Client: The target is the transcription regulator PadR N-terminal domain-containing protein from Ignavibacteria.

Target sequence: MKFLSRKEELILLTIWKLKNNAYGVTIREQIADSTGKYWSIGAVYDVLDRLVSKGYLYAESSQPTAERGGKSKRFYFLTKKGHNLLLEIKSLEESMWADLPSPLLKKS

Starting binder: HGPEEEQEEIERKLRDQIDNVEMLIMVFKLYAKGDLDLQKLGVEFLEKNYRRLQRMKKDANPENRAKAEKAMRDIEAFVAELRAGIAALEAQ

Consultant: All the structures and binding outcomes we discuss are computed predictions, not measurements.

Client: The first round is D19→A. What does that change?

Consultant: Binder D19, on helix 1, rests against target K80 and forms a salt bridge with it. Predicted affinity falls sharply with alanine. No reliable bound arrangement emerges, plausibly because a methyl group cannot replace the negative charge paired with that lysine.

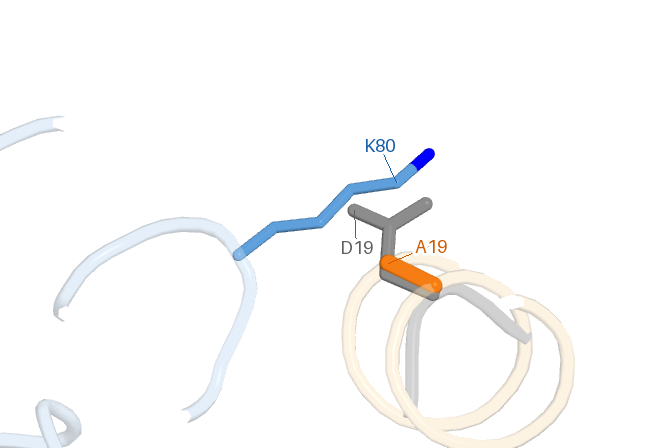
D19→A overlaid on the starting pose near target K80, with the old side chain gray, the new one orange and the target blue. Here and below, any dashes link polar atoms that lie close in one sampled model; the description keeps to bonds found in a majority of the models.

Client: And E44→V?

Consultant: On binder helix 2, E44 lies against target S62 and Q63 and hydrogen-bonds to the Q63 backbone. The mutation is predicted to impair binding severely. The binder's placement becomes uncertain, perhaps because valine is short and its side chain cannot hydrogen-bond.

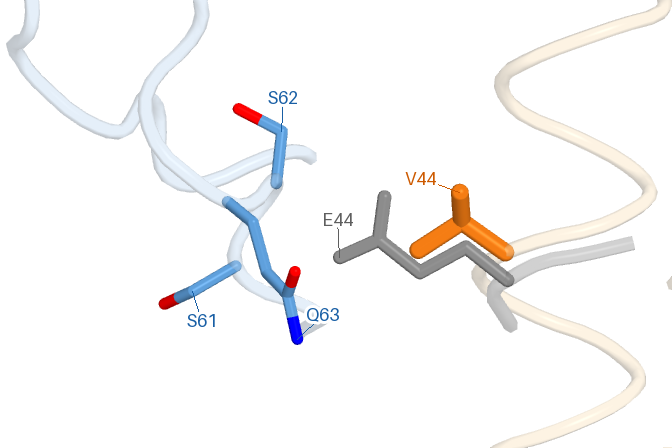
E44→V beside target S61, S62 and Q63.

Client: What about Y31→F?

Consultant: Binder Y31, on helix 1, leans on K19 in a target loop. This variant is far less likely to bind, by the model. It yields no dependable contacts, but since only the hydroxyl is removed, that group seems to matter for reasons the packing alone doesn't explain.

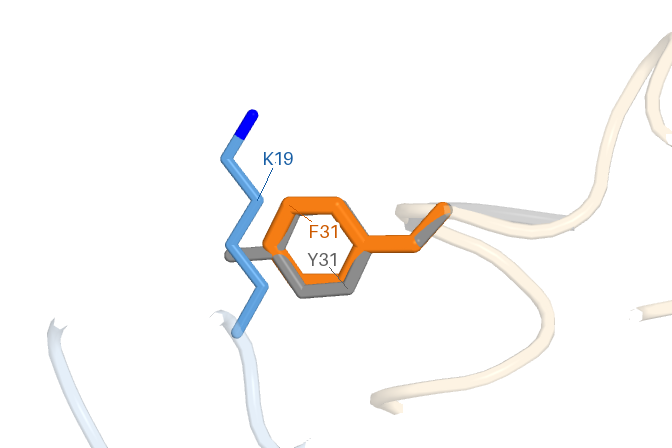
Y31→F overlaid on the starting pose near target K19.

Client: How does E22→W + R52→Y fare?

Consultant: Both original residues form salt bridges, E22 from helix 1 to target K80 and R52 from helix 2 to target E60. The pair is expected to reduce affinity greatly, and no convincing complex forms. Neutral rings probably suit those charged partners poorly, though neither mutation can be blamed individually.

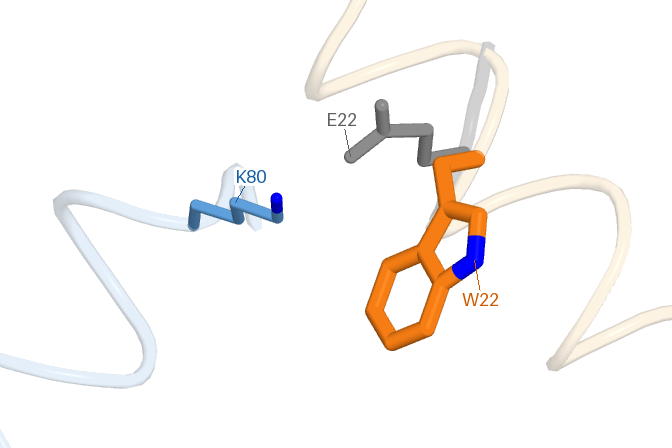
E22→W overlaid on the starting pose near target K80.

Client: What happens with E44→N?

Consultant: This replaces the glutamate that reaches the backbone of target Q63. Predicted affinity falls steeply, and the binder's position is unresolved. Asparagine can hydrogen-bond but is shorter and uncharged, so polarity alone appears insufficient.

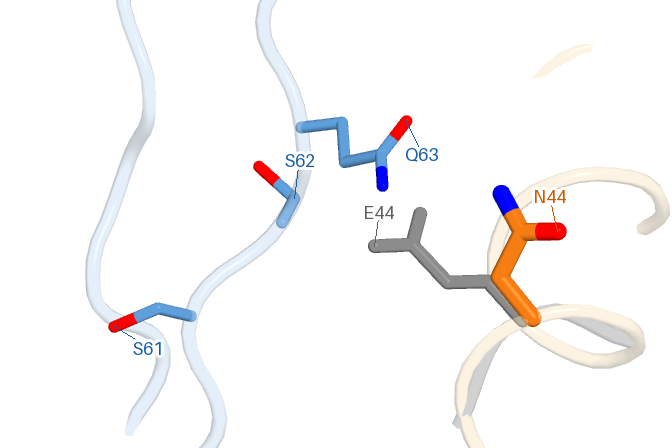
E44→N overlaid on the starting pose near target S61, S62 and Q63.

Client: Next is F45→V + R52→K.

Consultant: Binder F45, on helix 2, nestles among target E60, S61, S62, F75 and F77, while binder R52 pairs with that same E60. Together the mutations are predicted to impair binding heavily, leaving no trustworthy arrangement. Valine may underfill the ring's space, and lysine keeps the charge but changes its geometry. Their effects can't be separated here.

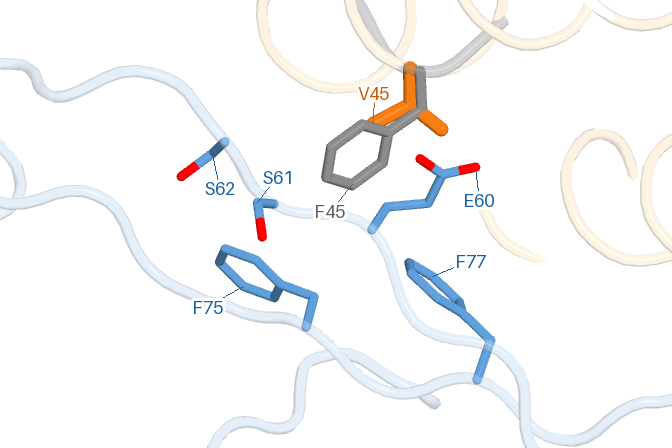
F45→V overlaid on the starting pose among target E60, S61, S62, F75 and F77.

Client: And Y31→I?

Consultant: That removes the ring lying against target K19. By the model, the design is much less likely to bind, and its placement is unclear. With phenylalanine also faring badly, hydrophobic bulk seems a poor substitute for tyrosine.

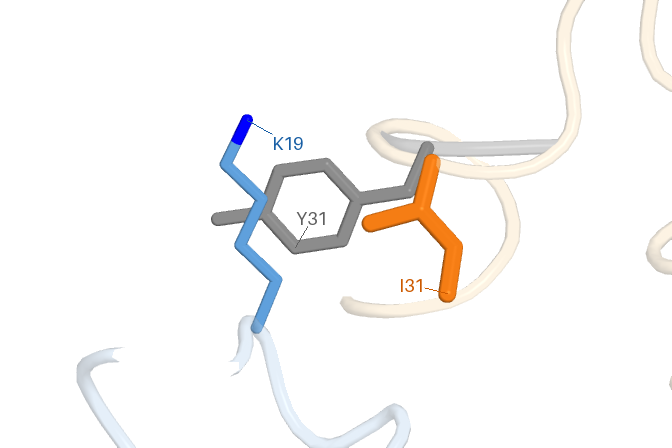
Y31→I overlaid on the starting pose near target K19.

Client: What does N49→R do?

Consultant: Binder N49, on helix 2, hydrogen-bonds to target E60. Arginine is expected to reduce affinity drastically, so the starting design remains the current lead. There is no reliable complex to inspect. Despite its complementary charge, arginine may be too long to fit where binder R52 already engages that glutamate.

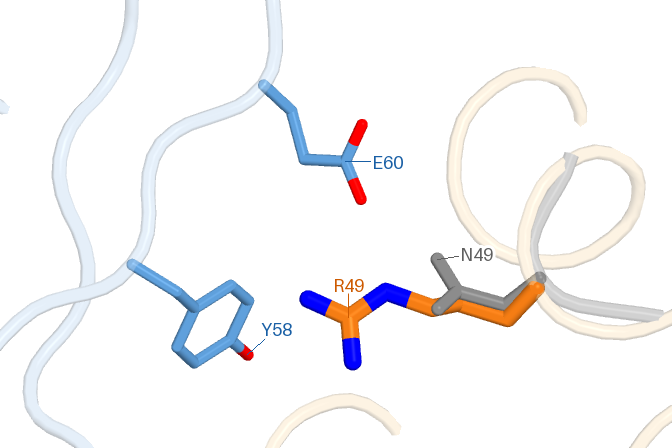
N49→R overlaid on the starting pose near target Y58 and E60.

Client: How about F28→Y?

Consultant: Binder F28, on helix 1, touches F77 on a target strand. Predicted affinity rises, and this variant becomes the current lead. The tyrosine rests against target N20 instead, and its hydroxyl may make the ring a better neighbor for that polar loop, although no new hydrogen bond appears.

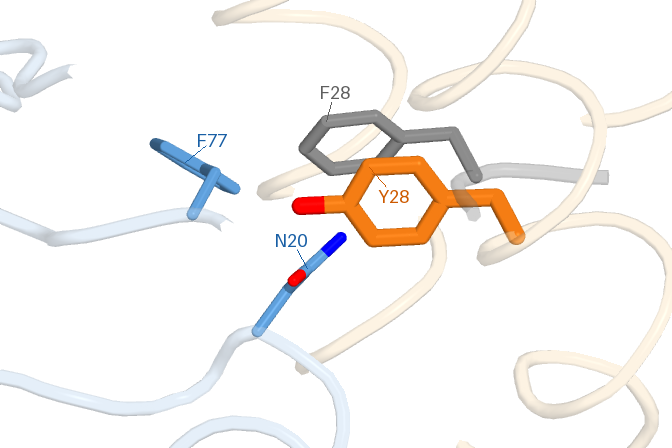
F28→Y with target N20 and F77.

Client: What comes of M26→K?

Consultant: Binder M26 is on helix 1 and has no consistent contact with the target. Compared with the current lead, the variant is less likely to bind, by the model. Lysine gains no lasting contact, and binder E44 loses its packing against target Q63. The effect looks indirect, and its cause is unclear.

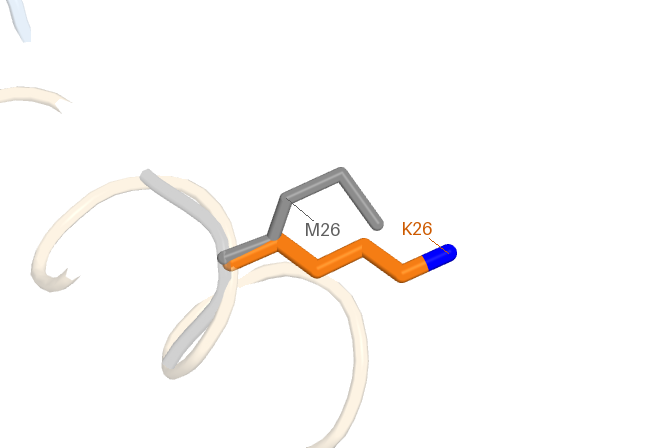
M26→K, with no target residue near enough to draw.

Client: And F45→I?

Consultant: This replaces the ring lodged between target F75, F77 and the E60 to S62 stretch. It is predicted to impair binding severely, with no well-defined complex. This time position 45 changes alone, suggesting that a smaller, branched side chain cannot cover the surface a flat ring does.

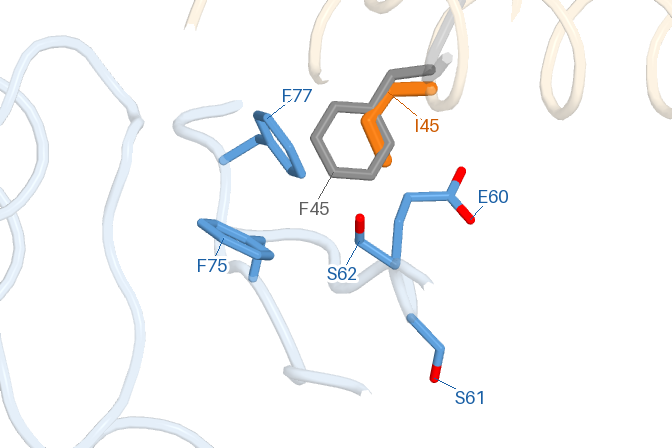
F45→I among target E60, S61, S62, F75 and F77.

Client: What about E44→R + N49→E?

Consultant: Binder E44 hydrogen-bonds to the backbone of target Q63, and binder N49 to target E60. Predicted affinity falls a long way, and the binder cannot be placed reliably. Reversing the charge at 44 could break the first bond, while glutamate at 49 could repel target E60. Either or both may be responsible.

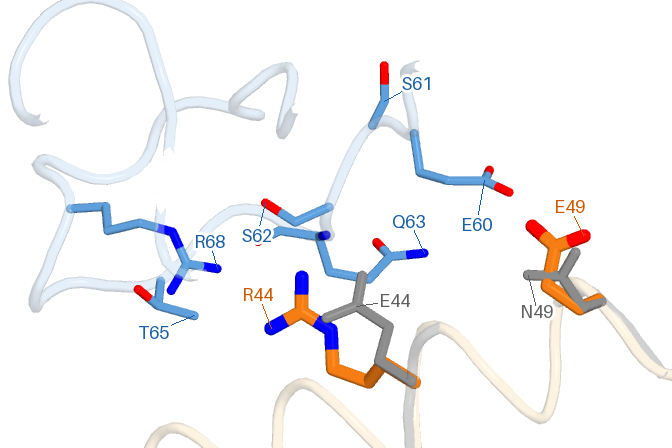
E44→R + N49→E overlaid on the earlier pose, with target residues including E60, S62, Q63 and R68.

Client: How does L38→Q + R83→K turn out?

Consultant: Binder L38, on helix 2, only grazes target K19 and N21, and R83, on helix 3, has no regular target partner. The pair is expected to enhance affinity greatly, and both join F28→Y in the current lead.

Q38 sits against target N20 and hydrogen-bonds to it, while K83 remains without a stable contact. Elsewhere, binder L24 gains a backbone hydrogen bond to target Y58, binder Y28 now also meets target F77, and binder D37 is no longer near the like-charged target E67. An amide suiting the polar loop is the likeliest explanation, but this round doesn't isolate it.

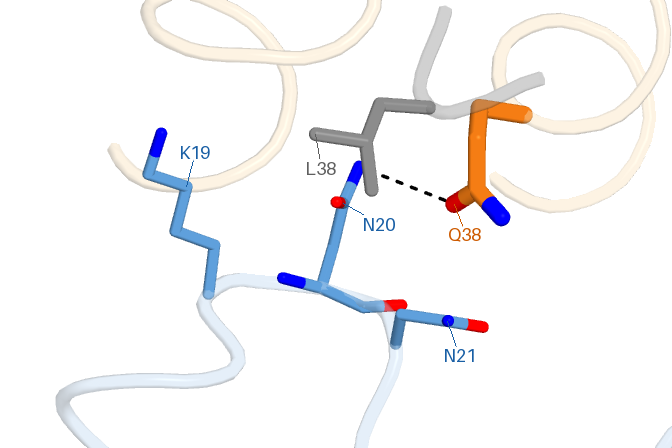
L38→Q beside target K19, N20 and N21.

Client: Next is L24→A.

Consultant: Binder L24, on helix 1, lies against target Y58 and F77 and makes that backbone bond. With alanine, predicted affinity falls sharply. A24 merely brushes target Y58, binder Y28 loses target F77, and binder D37 is again close to target E67. Leucine's bulk probably seats the helix on this aromatic patch.

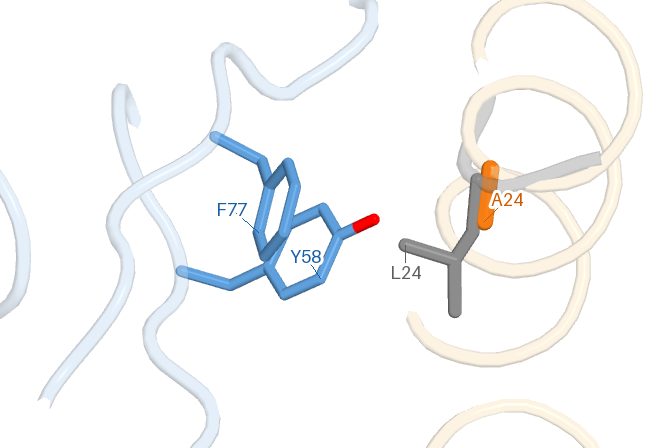
L24→A with target Y58 and F77.

Client: And Q38→I?

Consultant: Binder Q38 both touches and hydrogen-bonds to target N20. The mutation is predicted to impair binding strongly. Isoleucine keeps the touch but loses the bond, and the backbone bond between binder L24 and target Y58 also goes. With K83 unchanged, this supports a role for the glutamine's amide.

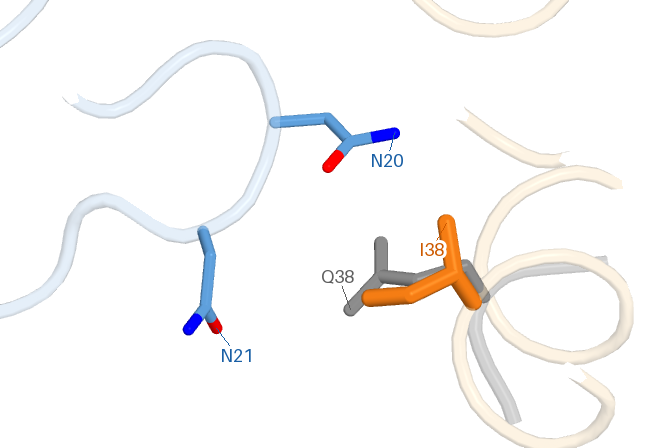
Q38→I beside target N20 and N21.

Client: What does G2→S + M26→K do?

Consultant: Neither binder G2, in a loop, nor M26, on helix 1, consistently meets the target. Predicted affinity is essentially unchanged, so the current lead stays. Neither replacement settles against the target, and the contacts don't explain why M26→K is unfavorable alone but tolerated in this pair.

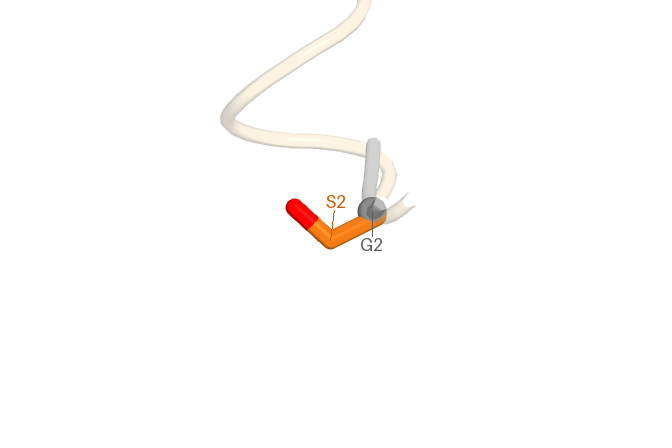
G2→S, with no target residue near enough to draw.

Client: Which design is best overall?

Consultant: The one carrying F28→Y + L38→Q + R83→K. By the model, it is far more likely to bind than the starting design, and its interface is predicted with confidence.

Final binder: HGPEEEQEEIERKLRDQIDNVEMLIMVYKLYAKGDLDQQKLGVEFLEKNYRRLQRMKKDANPENRAKAEKAMRDIEAFVAELKAGIAALEAQ

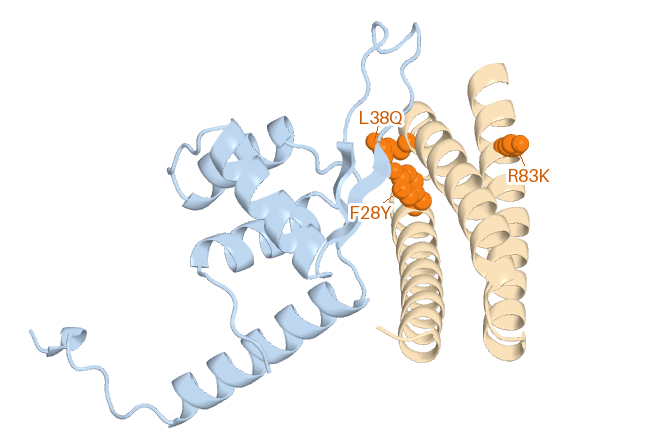
The final complex, with the target pale blue, the binder pale orange and the side chains changed from the start as orange spheres.

Client: So what does this target want from a binder?

Consultant: The predictions favor a well-filled hydrophobic center, with a bulky leucine at binder position 24 against target Y58 and F77, and an aromatic ring at 45 against target F75 and F77. Along the target's K19 and N20 loop, they favor side chains that combine packing with polarity: tyrosines at binder 28 and 31, and a hydrogen-bonding glutamine at 38.

They also favor keeping the surrounding polar pairings. Acidic binder D19 and E22 face target K80, binder N49 and R52 meet target E60, and binder E44 reaches the backbone of target Q63. The case for E22 and R52 is less certain, since they change only alongside other mutations.

The changes to avoid, by the model, are shrinking binder 24 or 45, removing the acid at 19 or 44, putting purely hydrophobic side chains at 31 or 38, and placing arginine at 49, however attractive its charge looks.